Mutational analysis of a minibinder against a phycobilisome linker domain

The target was the PBS-linker domain of the phycoerythrocyanin-associated 34.5 kDa phycobilisome rod linker polypeptide from Mastigocladus laminosus.

Target sequence: STSVAERLAIKDEVDKKIELRPNWSEDELQIVFKTAYEQVFGRQGLYASQRFATAEALLRNGKISVKQFIELLAKSEFYKECFFYNNSQVRFIELNYKHLLGRAPYDQSEIAFHVDLYAAAGYDAEIESYIYSPEYDNAFGNFVVPYYRGFQSIPGMKTVGFNRIFELYRGRANSDN

Starting minibinder sequence: RRVSEELRERVKEVAAEVTPDNLAAVIDAIDRLIRDNADGDDDDETEEIVEAAAQLLDENLSR

All structures and binding effects were computational predictions, not measurements.

(1) Ala24Leu/Asp31Met/Asp58Glu scored far below the starting design. Originally, binder Ala24 lay against target Lys75, binder Asp31 hydrogen-bonded to the backbone and side chain of target Thr54, and binder Asp58 formed a salt bridge with target Lys63. The mutant could not be placed reliably. Methionine cannot reproduce the hydrogen bonds of a carboxylate, a plausible cause that was not isolated.

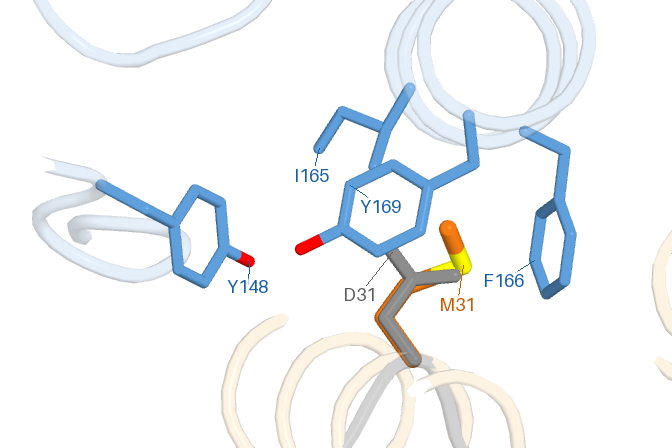
Asp31Met, with the previous binder superposed, showing the old side chain in gray, the new in orange and target Tyr148, Ile165, Phe166 and Tyr169 in blue. Only one of the repeated predictions is pictured each time, with dashes for its possible hydrogen bonds; a bond that most other predictions lack is treated as absent in the text.

(2) Asp28Glu/Arg35Glu left the modelled interaction essentially unchanged and was not retained. The longer binder Glu28 kept the hydrogen bond to the backbone of target Glu77 and added packing against that residue, while binder position 35 lost only marginal contacts. Elsewhere, binder Ala54 reached target Ala57 and binder Ile27 left target Ala55, so small gains and losses may have cancelled.

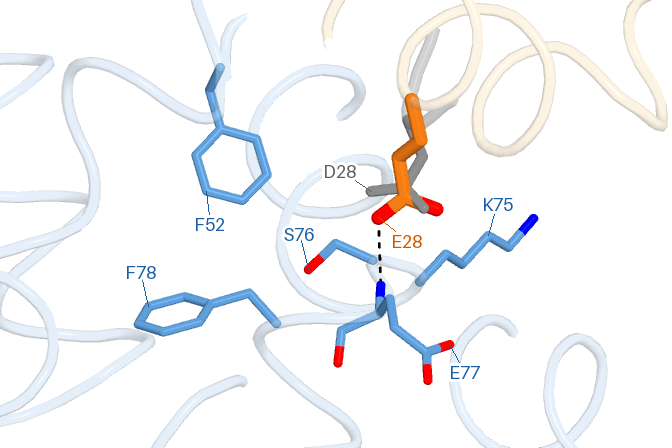
Asp28Glu with target Phe52, Lys75, Ser76, Glu77 and Phe78.

(3) With Ile27Trp/Asp28Ser/Ala53Tyr, the modelled interface deteriorated sharply. Ile27, in binder helix 2, had occupied a largely nonpolar patch formed by target Thr54, Ala55, Leu58 and Leu72, whereas binder Ala53 had made no persistent contact. No dependable binding mode emerged, possibly because tryptophan overfilled the patch or serine was too short to replace binder Asp28.

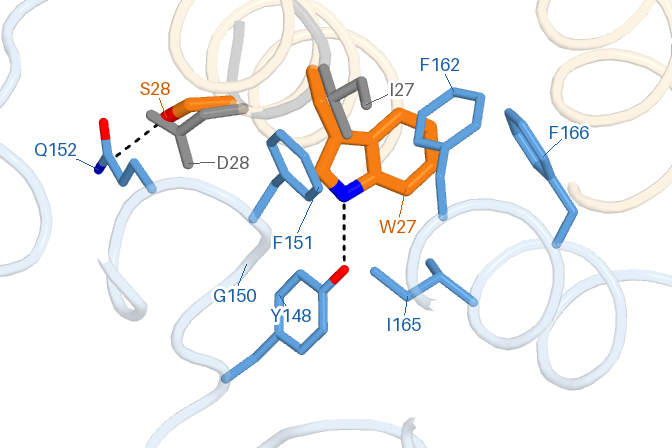
Ile27Trp/Asp28Ser, with the previous binder superposed, near target Tyr148, Phe151, Phe162 and Phe166.

(4) Ile27Tyr/Asp28Asn was predicted to destabilize the complex severely. The binder's placement was again uncertain. This was consistent with too little room for an aromatic ring at binder position 27, although removal of the neighbouring negative charge could also have contributed.

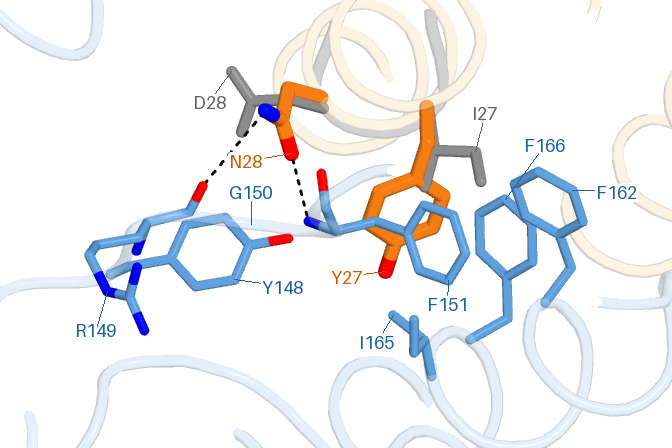
Ile27Tyr/Asp28Asn, with the previous binder superposed, near target Tyr148, Arg149, Phe151 and Phe162.

(5) Arg35Glu/Glu47Asp/Ala52Ser scored below the starting design. Shortening binder Glu47 removed its salt bridge with target Arg51, which paired with binder Glu35 instead; binder position 52 stayed outside the interface. Target Arg51 now also lay close to binder Arg32, and repulsion between these positive charges may have made the exchange unfavorable.

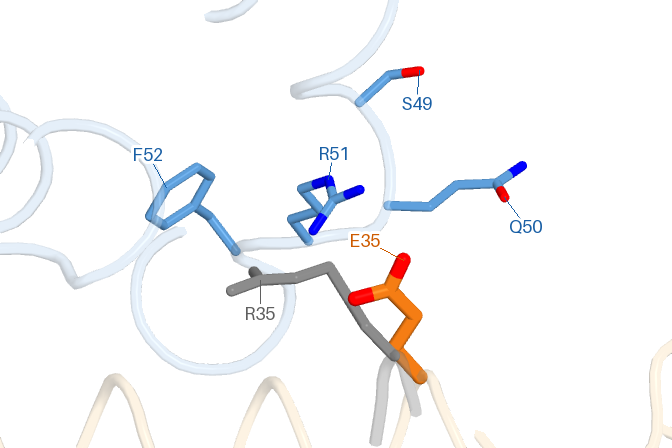
Arg35Glu with target Ser49, Gln50, Arg51 and Phe52.

(6) Ile27Leu/Arg35Glu/Thr46Ile scored level with the starting design, which remained the best design so far. Binder Leu27 kept the isoleucine's contacts except that with target Leu58, suggesting that a similarly sized aliphatic residue was tolerated. Binder Glu35 only grazed target Arg51, and binder Ile46 did not engage the target.

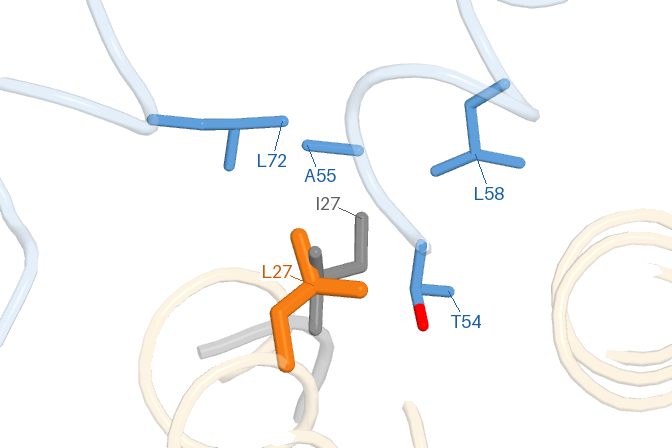
Ile27Leu with target Thr54, Ala55, Leu58 and Leu72.

(7) Val26Arg/Ile27Ala greatly improved the modelled interface and became the best design so far. Binder Ala27 touched only target Thr54, but new packing appeared between binder Ala24, Asp31 and Ala54 and target Leu72, Ala53 and Ala57, respectively. The smaller side chain probably let binder helices 2 and 3 settle closer to the target. Binder position 26 made no lasting contact before or after, but a contribution from the arginine could not be excluded.

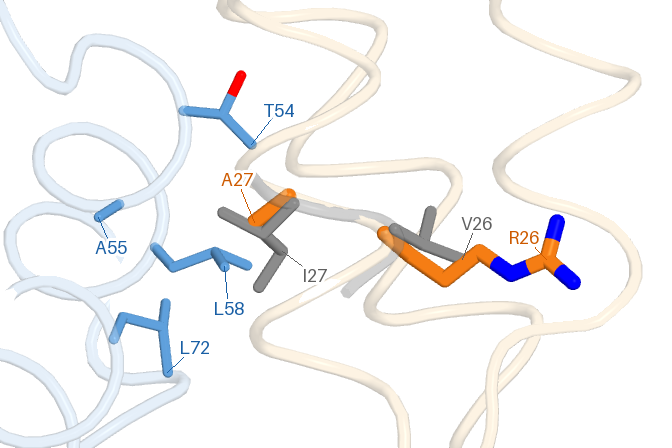
Val26Arg/Ile27Ala with target Thr54, Ala55, Leu58 and Leu72.

(8) With Arg32Ser/Ala54Thr, the modelled interaction became much weaker. Binder Ser32 lost the arginine's packing against target Glu77, while binder Thr54 still met target Ala57 and Leu58. Binder Ala27 also lost its contact, and binder Glu47 its salt bridge. The branched threonine may have disturbed a close fit, or the arginine may have been needed beside the acidic target residue.

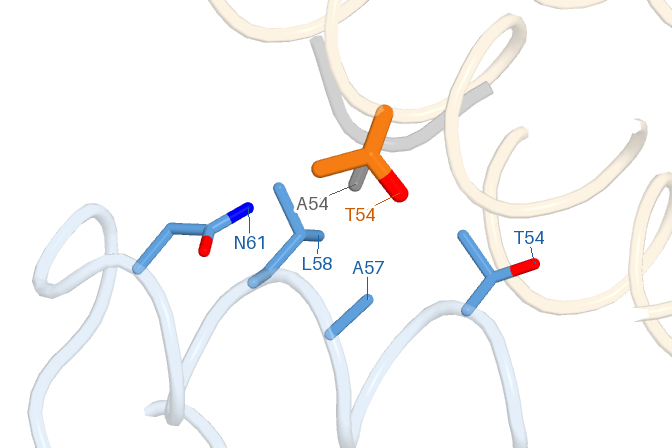
Ala54Thr with target Thr54, Ala57, Leu58 and Asn61.

(9) Asp28Glu/Arg35Glu, added to Val26Arg/Ile27Ala, was predicted to stabilize the complex and was carried forward. Binder Glu28 lay against target Ser76 and Glu77, and its backbone hydrogen bonding extended from target Glu77 to Phe78. These residues begin a helix, where exposed amides suit a carboxylate. Binder Leu23 gained contact with target Leu72, although binder Glu35 had no stable partner and binder Glu47 lost its salt bridge. The same pair had been neutral in mutant 2, so its benefit apparently depended on the surrounding sequence.

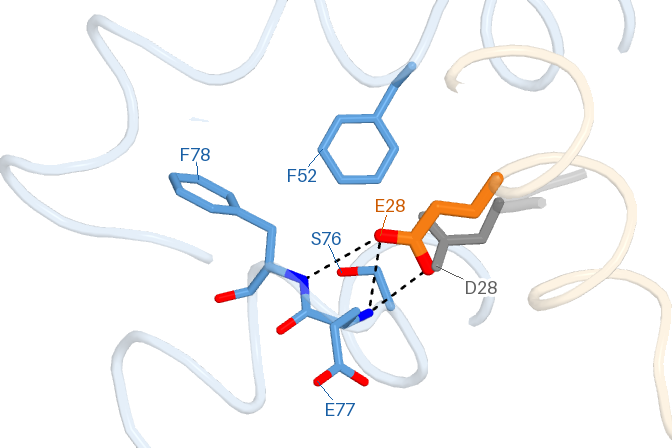
Asp28Glu with target Phe52, Ser76, Glu77 and Phe78.

(10) Arg8Leu/Asp39Pro had no appreciable predicted effect and was not kept. These binder positions, in helix 1 and a loop, lay outside the interface. Binder Glu28 and Asp31 lost hydrogen bonds to the backbones of target Phe78 and Ala53, respectively, suggesting that these particular bonds were dispensable.

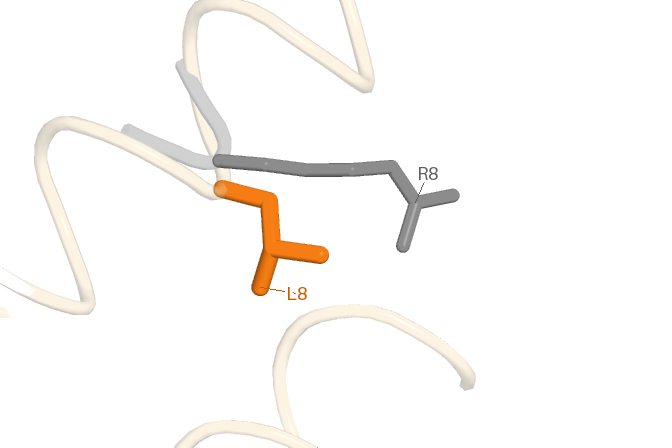
Arg8Leu, with no target residue near enough to be drawn.

(11) Ser4Ala/Ile49Leu scored about the same as the best design so far and was not adopted. Neither binder position, in helices 1 and 3, contacted the target consistently before or after mutation, which probably accounted for the result.

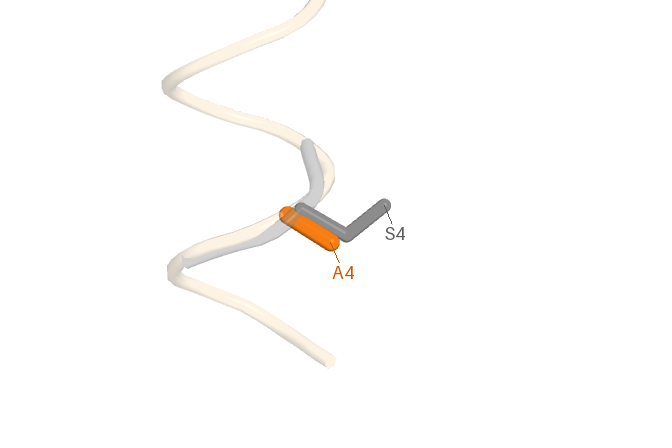
Ser4Ala, with no target residue within drawing range.

(12) Asp31Gln/Asp58Trp caused a large deterioration of the modelled interface. Binder Asp31 had nestled against target residues Arg51 to Thr54, hydrogen-bonding to their backbone at Ala53 and Thr54 and to the Thr54 side chain. The mutant had no well-defined placement. The longer, neutral glutamine probably suited this helix start poorly, but the bulky tryptophan at the position facing target Lys63 may also have interfered.

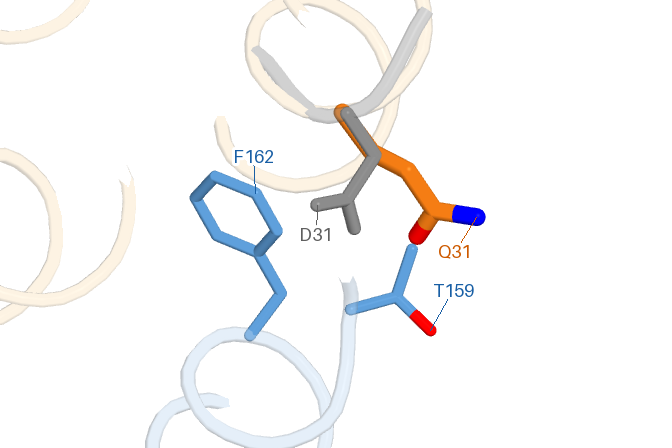
Asp31Gln, with the previous binder superposed, near target Thr159 and Phe162.

(13) Glu28Trp/Leu57Thr was predicted to destabilize the complex strongly. Its binding geometry was too uncertain to interpret. Binder Leu57 had only brushed target Thr54 and Leu58, so the likelier cause was the loss of the binder Glu28 carboxylate, whose hydrogen bonds an indole ring could not accept.

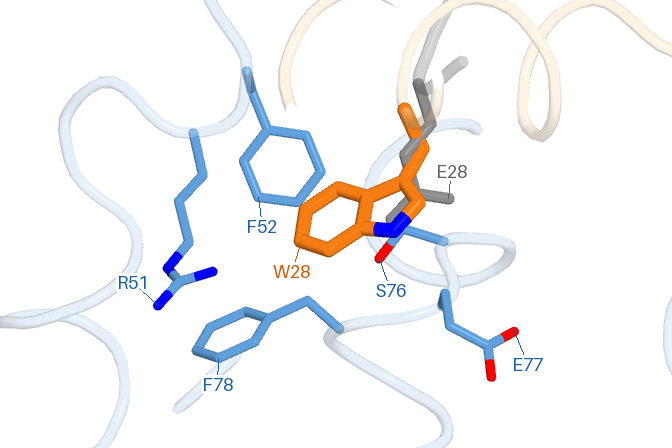
Glu28Trp with target Arg51, Phe52, Ser76, Glu77 and Phe78.

(14) Ala24Trp/Ala27Thr scored far below the best design so far. Binder Trp24 added contacts with target Gln68 and Glu71, including a hydrogen bond to the latter, and binder Thr27 reached target Leu72. However, binder Leu23 left target Leu72, and binder Glu28 and Asp31 lost some hydrogen bonding to the target backbone. The larger side chains may have gained local contacts while propping helix 2 away from the surface.

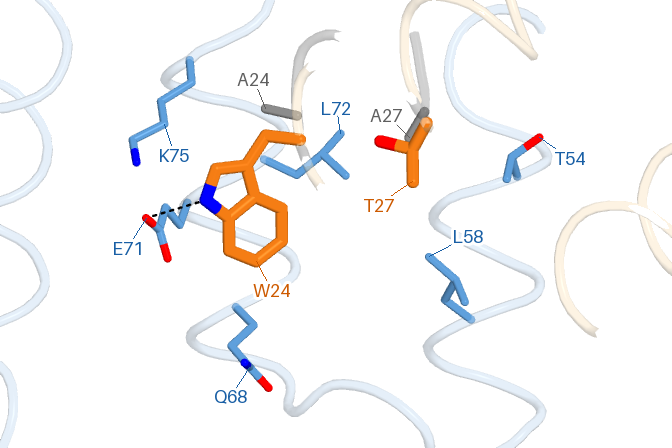
Ala24Trp/Ala27Thr with target Thr54, Gln68, Glu71, Leu72 and Lys75.

(15) Ala24Phe/Asp31Gly made the modelled interaction far weaker. No reliable arrangement of the complex was obtained. Phenylalanine added bulk where binder Ala24 had fitted against target Leu72 and Lys75, while glycine removed the binder Asp31 carboxylate and generally disfavors helices. Either mutation could have been responsible.

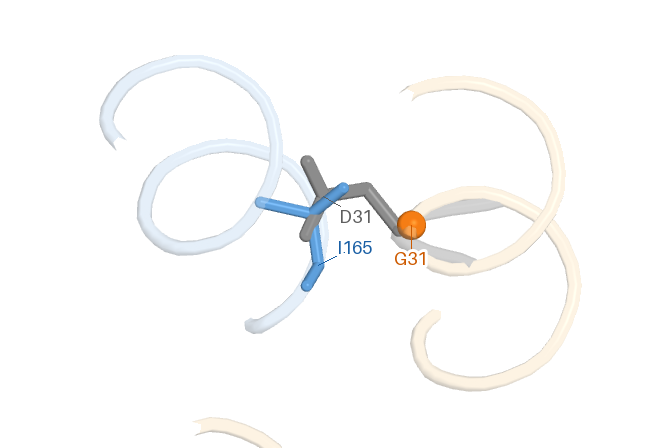
Asp31Gly, with the previous binder superposed, near target Ile165.

(16) With Glu28Ser/Ile30Gln, the modelled interface deteriorated greatly. Binder Ser28 scarcely reached target Ser76 and lacked the glutamate's hydrogen bonds, whereas binder position 30 remained peripheral to target Thr54. Binder Glu51 also lost a hydrogen bond to target Asn61, and binder Asp21 approached the like-charged target Glu128. Recovery of the salt bridge between binder Glu47 and target Arg51 evidently did not compensate.

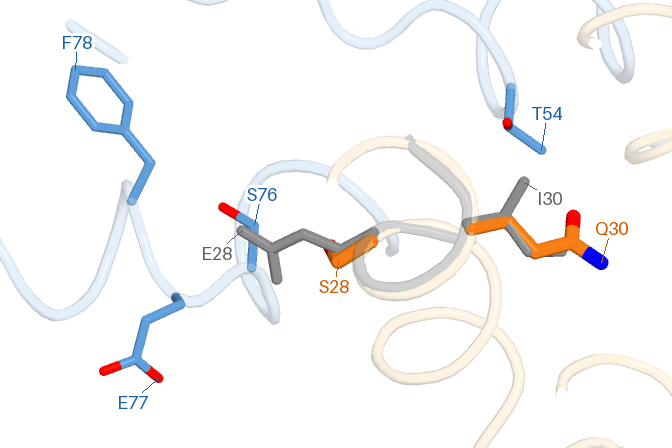
Glu28Ser/Ile30Gln with target Thr54, Ser76, Glu77 and Phe78.

(17) Arg8Leu/Ala53Gly/Asp58Ala strengthened the modelled interaction and was retained. Ala58, in binder helix 3, still rested against target Lys63 but without the salt bridge, and binder positions 8 and 53 remained outside the interface. Binder Glu28 and Asp31 also lost some interactions. The contacts therefore did not explain the gain.

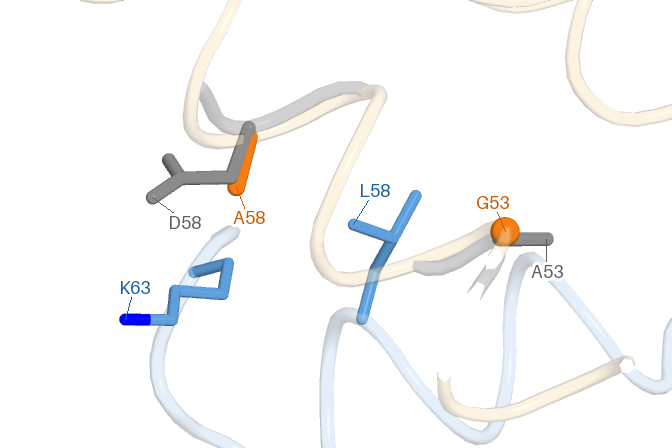
Ala53Gly/Asp58Ala with target Leu58 and Lys63.

Mutant 17 was the best design overall. It carried Arg8Leu/Val26Arg/Ile27Ala/Asp28Glu/Arg35Glu/Ala53Gly/Asp58Ala, had a confidently predicted interface and scored far above the starting design.

Final sequence: RRVSEELLERVKEVAAEVTPDNLAARAEAIDRLIEDNADGDDDDETEEIVEAGAQLLAENLSR

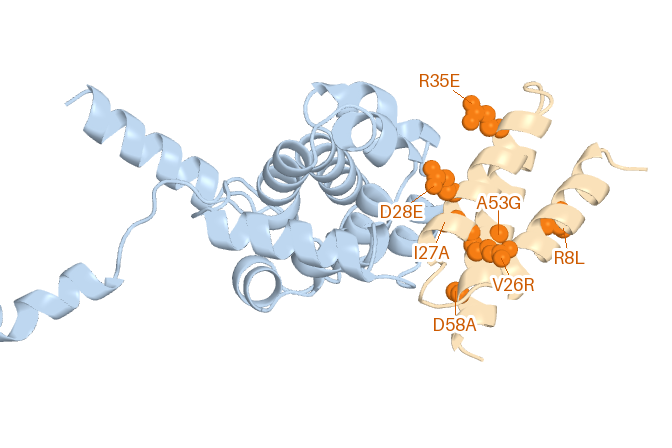
The final complex, with the target in pale blue, the binder in pale orange and side chains that differ from the start as orange spheres.

The predictions favored a binder whose helix 2 presented carboxylates to the starts of target helices: binder Asp31 to target Thr54, and binder Glu28 to the backbone of target Glu77. Around these, they favored a close fit of small residues, with binder Ala24 against target Leu72 and Lys75, binder Ala27 against target Thr54, and binder Ala54 against target Ala57 and Leu58. Binder Leu23, Val50 and Ala58 added nonpolar contacts, and binder Glu51 hydrogen-bonded to target Asn61, whereas salt bridges to target Arg51 and Lys63 appeared dispensable. Although no mutation was tested alone, the predictions argued against enlarging the alanines at binder positions 24, 27 and 54, particularly to aromatic residues at 24 or 27, and against removing the carboxylate at binder position 28 or 31.